# Designing a minibinder against calglandulin

The target is calglandulin: MAHRFTPEQLVEYKEAFSLFDKDGDGAVTTAELGIVLRSLGHNPTEVQLQAIVQDVDANHSGKVDFNEFLVLVAKNTKSYEEEEEEIREAFRVFDKNGNGYITVGELRHVMTNLGEKLTDEEVDQMIKDADLDGDGKVNYEEFVQVMTEK

The starting design is a 92-residue minibinder: SLSEEEIERIASELIEEVRSGAKSAREAAREVVERLLEEYGDRALTELIRVLVRRKPESEPEIRRIILRLAWWLLFEAVEFKRRRRRRRASR

The binder lays its fourth helix along a hydrophobic groove lined by target residues including F94, L107, M111, M126 and M147. Its other helices meet an acidic rim that includes the target's E86, E116, E122, D129 and E149. Every structure and mutation effect here is a computed prediction, with nothing measured. Each variant is built on the incumbent, the best design so far. Mutations always refer to the binder.

## The rim and the groove

Consider A22→S + R26→Y. A22 only grazes target V47, while R26 forms salt bridges with target E86 and E89. Relative to the incumbent, here the starting design, predicted affinity is lowered. S22 finds no steady partner, and Y26 rests against E86 without either salt bridge. Losing a positive charge beside two glutamates is the likely cost, though the mutations are not tested separately.

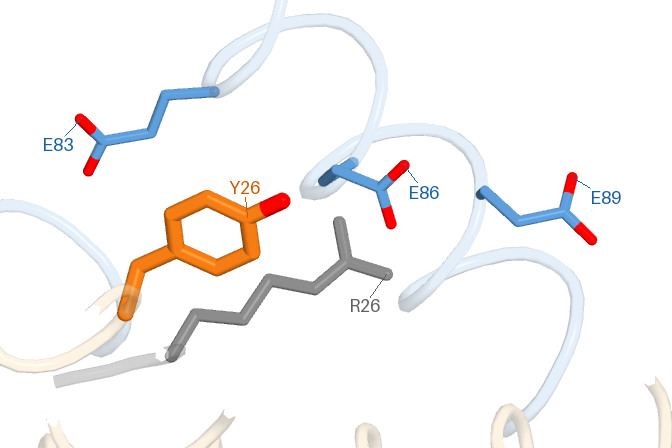
R26→Y near target E83, E86 and E89, with the old side chain gray, the new one orange and target residues blue. Throughout, dashed lines are the polar contacts of just the one model drawn; the text follows the consensus of the predictions, so the two can differ.

D42→F + A71→W + L75→M alters an aspartate lying against target L114, an alanine just reaching target M126, and a leucine nestled among target F94, M111 and M126. Carrying these, the binder is predicted to attach far less firmly. No reliable bound arrangement emerges, so there are no new contacts to read. Tryptophan may be too bulky for position 71, but any of the mutations could contribute.

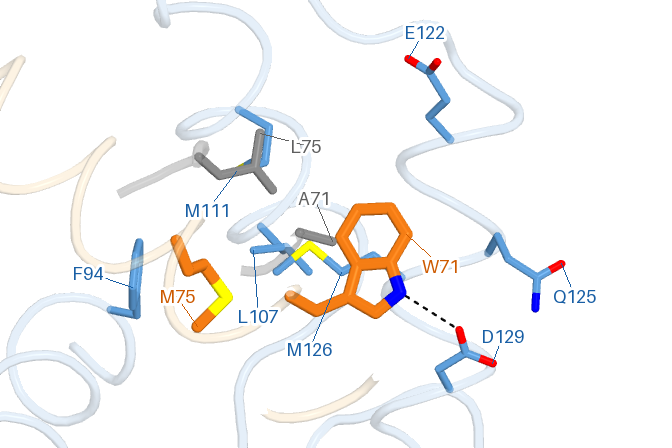
L75→M and A71→W, with target residues including F94, M111 and M126.

In S20→N + R43→P, the serine brushes target V47 and the arginine lies against target E116. The upshot is that this variant is predicted to bind about as well as the incumbent, which stays. N20 has no lasting contact, and P43 still touches E116. The arginine had no salt bridge there, which may explain why its charge is dispensable.

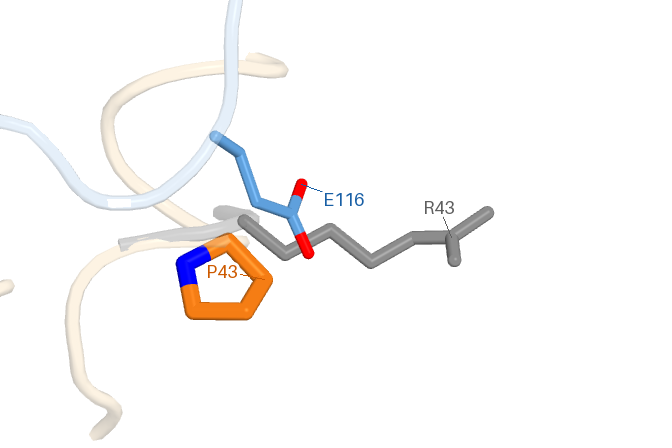
R43→P beside target E116.

A71→V + L75→D returns to the alanine near target M126 and the leucine in the groove. When the pair is introduced, predicted binding declines sharply. Again the binder has no dependable placement. Burying aspartate among oily side chains would strip its water without supplying a countercharge, a plausible cause, although the branched V71 may also fit poorly.

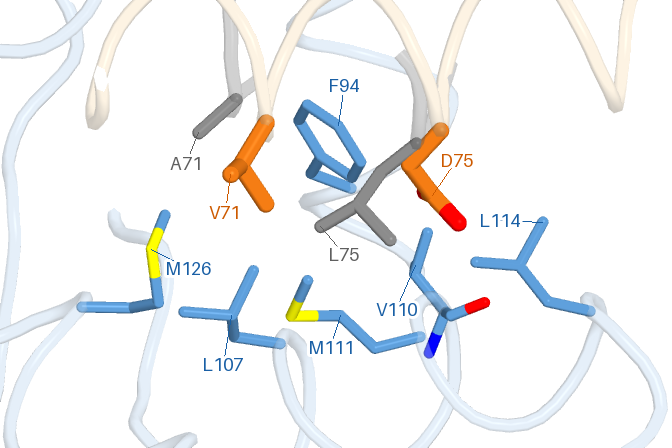
L75→D and A71→V, with target residues including F94, L107, M111 and M126.

R43→H + R50→P + R69→N replaces three arginines. R43 touches target E116. R50 forms a salt bridge with target E122 and a hydrogen bond to the backbone of target K117, while R69 lies across target V146 and M147 and pairs with target E149. With these mutations, predicted affinity falls steeply. H43 loses steady contact, P50 rests on target L118 and E122, and N69 hydrogen-bonds to the V146 and M147 backbone. Both salt bridges are gone, and proline, lacking a backbone NH, may also disturb the binder's third helix.

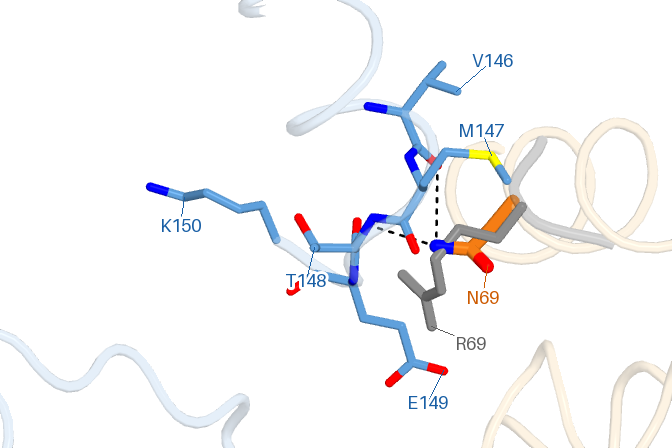
R69→N beside target V146 through K150.

W73→M + L75→M changes the groove leucine and a tryptophan spanning target E86, I87, A90 and M147. This variant is predicted to perform far worse than the incumbent. M75 keeps the leucine's partners and adds target L107, but M73 retains only M147. The contacts point toward position 73, where a slender chain probably cannot cover what the broad ring did.

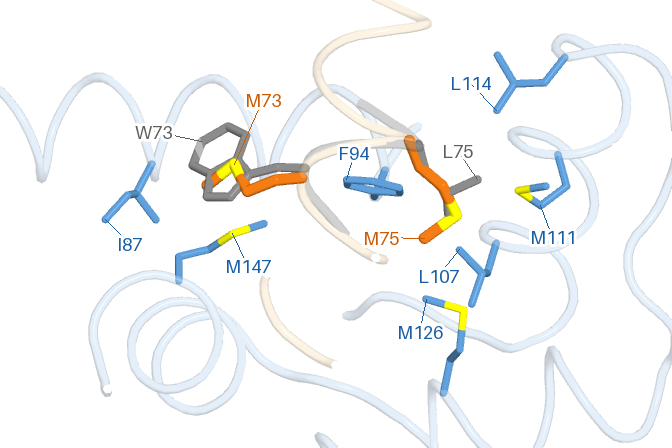
L75→M and W73→M, with target residues including I87, F94, M111 and M147.

## The third helix and the target's 114–118 loop

Consider D42→E + K56→R. D42 sits against target L114, and K56 forms a salt bridge with target D129. Predicted affinity is neither raised nor lowered, and the incumbent stays. E42 and R56 keep those same interactions. Both swaps preserve charge, and these rim positions seem to have room for a longer side chain.

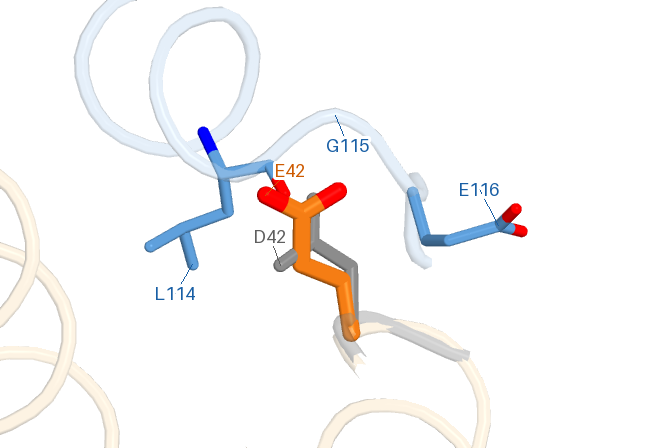
D42→E beside target L114, G115 and E116.

S24→K + T46→I + R92→Q changes a loop serine grazing target E149, a threonine that touches target E116 and hydrogen-bonds to its backbone, and a terminal arginine with no steady partner. Carrying these, the binder is predicted to attach more firmly, and this variant becomes the incumbent. K24 lies against E149 and hydrogen-bonds to target S79. I46 gives up the hydrogen bond but stays against E116, and Q92 remains unengaged. A positive charge near the acidic rim and more nonpolar surface against the loop could both help, but the credit cannot be divided.

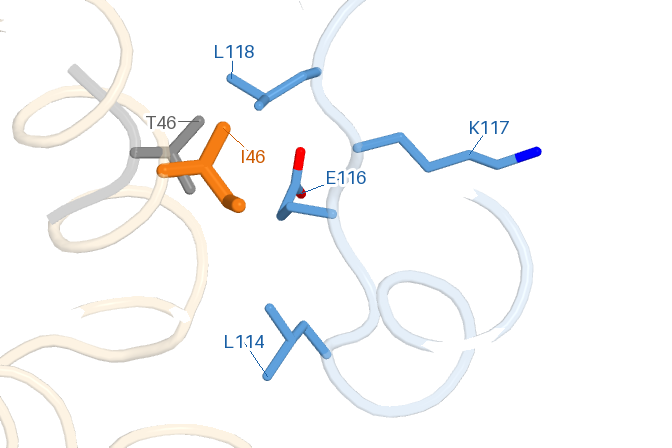
T46→I beside target L114, E116, K117 and L118.

## The groove and its charged border

R43→H + W72→F + W73→V changes the arginine by target E116 and both tryptophans. W72 reaches deep among target F94, I102, L107, M126, I127, A130, F143 and M147, while W73 covers target E86, I87, A90 and M147. The verdict is much weaker predicted binding. H43 hydrogen-bonds to E116, but F72 reaches only target M126, A130 and V146, and V73 only M147. The smaller side chains probably leave much of the groove unfilled.

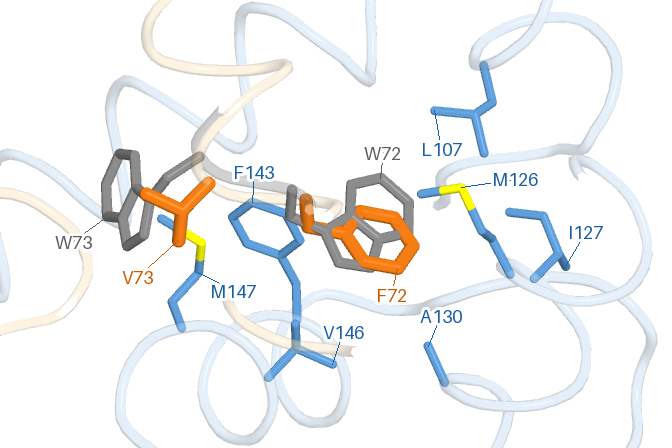
W72→F and W73→V, with target residues including L107, M126, F143 and M147.

K24→S + R54→E + K56→Q removes three positive charges. K24 contacts target S79 and E149, and R54 and K56 form salt bridges with target E122 and D129, respectively. When these mutations enter the incumbent, predicted binding declines heavily. S24 loses the S79 hydrogen bond, Q56 touches D129 without a salt bridge, and E54 puts a negative charge near E122. Lost attraction and added repulsion along the acidic rim offer a likely explanation.

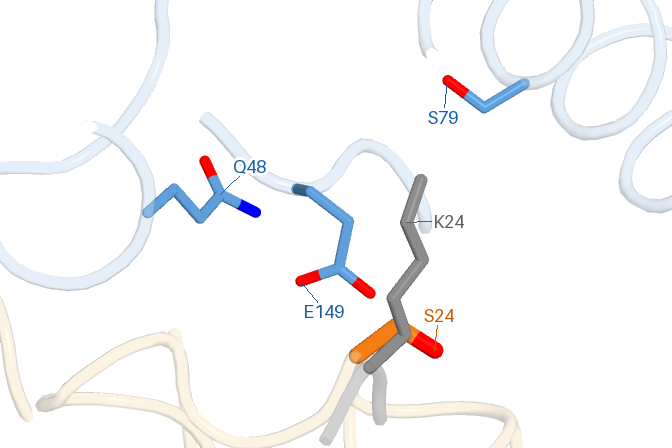
K24→S near target Q48, S79 and E149.

L75→F + R86→L changes the leucine, now seated against target F94, L107 and M111, and an arginine that skims target N113. With this pair, predicted affinity falls. L86 has no stable contact. F75 keeps F94 and M111 and adds target L114, L118 and M126, but loses L107. Touching more of the target is no guarantee of a better fit, and the rigid ring may sit awkwardly here.

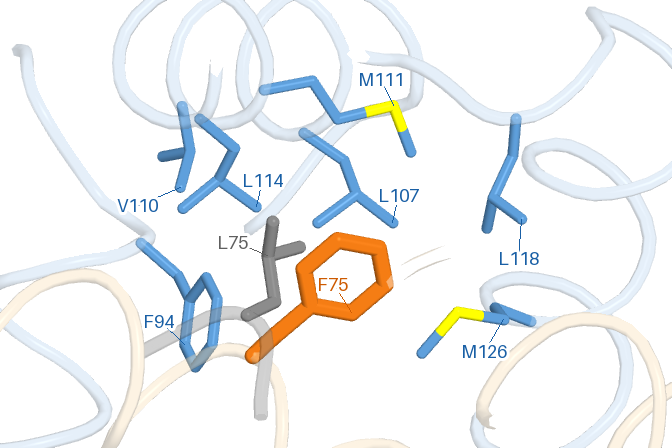
L75→F among target residues including F94, L107, M111, L114 and L118.

L75→I + R86→M revisits that leucine in the groove and that arginine near target N113. This variant is predicted to perform on par with the incumbent, which is retained. I75 contacts target F94, M111 and M126, and M86 has no steady partner. Since R86 can go without apparent cost, the phenylalanine becomes the likelier problem in the previous variant. Position 75 seems to suit an aliphatic side chain of leucine's size.

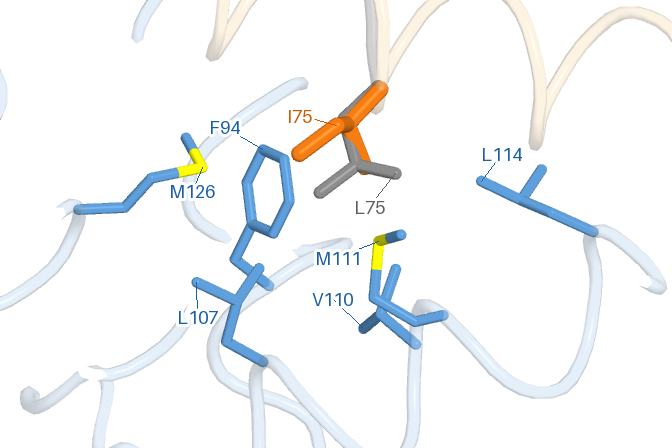
L75→I among target residues including F94, M111 and M126.

## Around target E122, E149 and the loop

Consider R50→V + R69→Q + F76→Y. The arginines form salt bridges with target E122 and E149, respectively, and F76 lies over target E89, A90, V93 and F94. Predicted affinity is greatly lowered. V50 touches only target L118, Q69 hydrogen-bonds to the backbone of target V146 and E149, and Y76 keeps most of the old ring's partners. As before, backbone hydrogen bonds seem a poor trade for the salt bridges, though the tyrosine hydroxyl could also carry a cost.

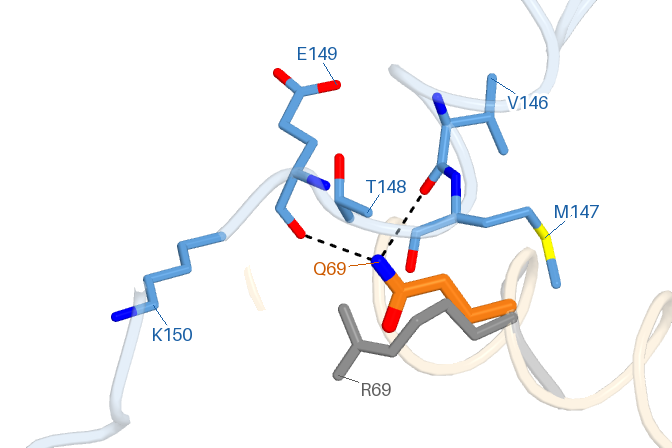
R69→Q beside target V146 through K150.

A25→Y + R43→K + R50→F changes an alanine whose backbone hydrogen-bonds to target E149, the arginine against target E116, and the arginine linking target K117 and E122. Carrying these, the binder is expected to attach far less firmly. Y25 leans on E149 without the hydrogen bond, K43 hardly reaches E116, and F50 lies on target L118 and E122. Nonpolar contact apparently cannot replace R50's polar bonds, although this position never changes alone.

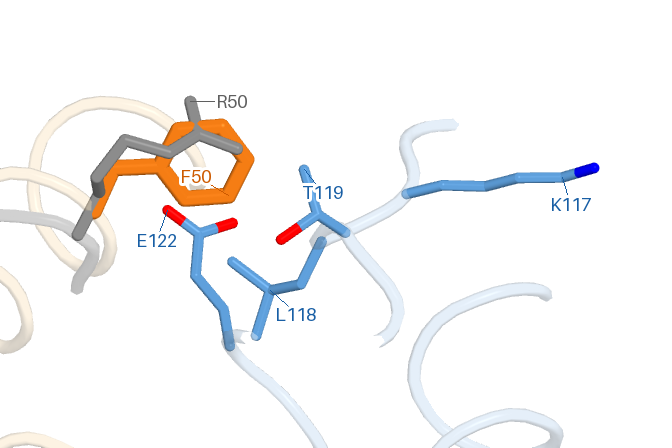
R50→F beside target K117, L118, T119 and E122.

A25→S + L37→M changes the same alanine at target E149 and a leucine with no steady target contact. The result is stronger predicted binding, making this variant the incumbent. S25 keeps the backbone hydrogen bond and adds another to E149, while M37 just brushes target L114. Unlike tyrosine, serine seems small enough to offer a hydroxyl without disturbing the backbone's position. That is an appealing explanation, but M37 may contribute too.

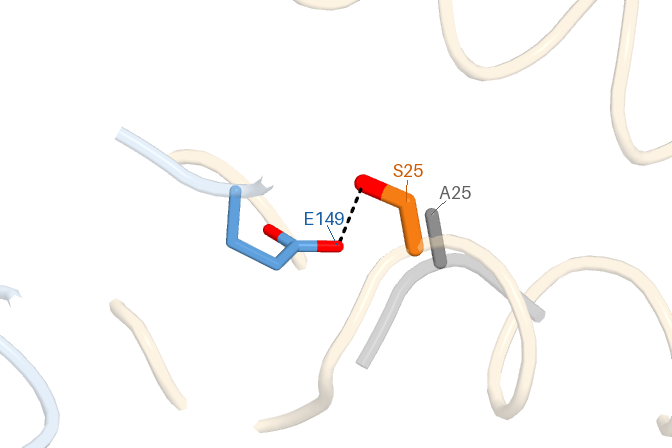
A25→S beside target E149.

D42→A + R55→E + A78→G changes an aspartate now hydrogen-bonded to the backbone of target G115, an arginine without a steady partner, and an alanine grazing target L114. When these are introduced, predicted binding declines sharply. No trustworthy bound arrangement remains, so contacts cannot identify the cause. Glycine may loosen the binder's fourth helix, E55 adds negative charge against an acidic target, and A42 cannot make a side-chain hydrogen bond.

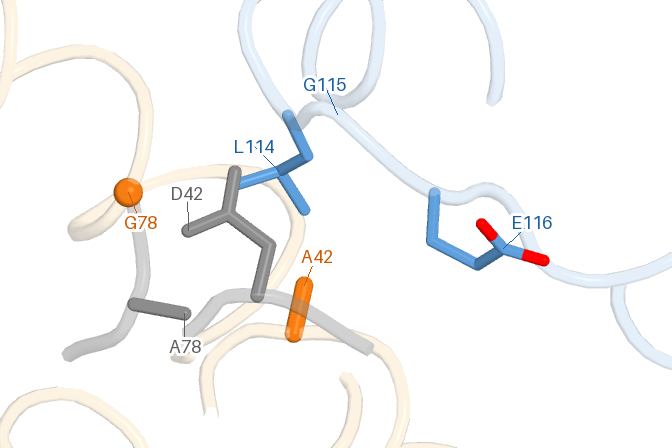
D42→A and A78→G near target L114, G115 and E116, with the variant laid onto the earlier design's pose.

## What calglandulin wants from a binder

The best design carries S24→K + A25→S + L37→M + T46→I + R92→Q. It is predicted to bind better than the starting design, and its interface is modelled with confidence.

Its sequence is: SLSEEEIERIASELIEEVRSGAKKSREAAREVVERLMEEYGDRALIELIRVLVRRKPESEPEIRRIILRLAWWLLFEAVEFKRRRRRRRASQ

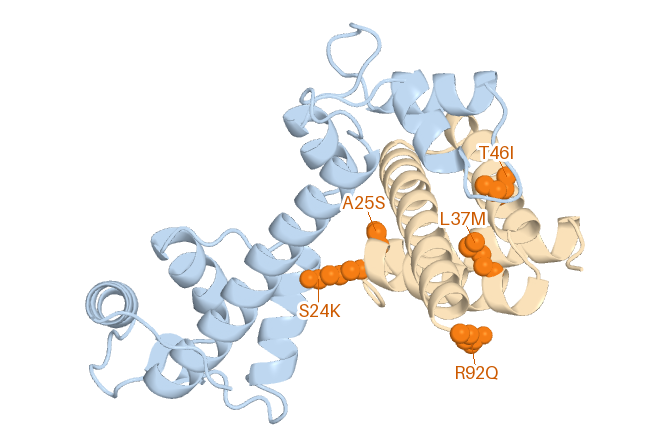
The whole final complex, with the target pale blue, the binder pale orange and side chains that differ from the start as orange spheres.

The predictions favor a hydrophobic fourth helix that fills the groove. The binder's W72 reaches the pocket around target F94, L107 and F143, its W73 covers target I87, A90 and M147, and its F76 lies over target V93 and F94. Binder position 75 suits leucine or isoleucine.

Around the groove, they favor positive side chains facing target acids: binder R26 with E86 and E89, R50 with E122, lysine or arginine at 56 with D129, and R69 with E149. The best design also sets its K24 and small, polar S25 against target E149, and its nonpolar I46 against target E116 and L118. Binder position 42 accepts aspartate or glutamate.

The predictions argue against shrinking the tryptophans, putting a charge or an aromatic ring at 75, enlarging A71, or neutralizing or reversing the binder's positive charges at the rim. Because every variant combines mutations, each of these preferences is an inference from the overall pattern.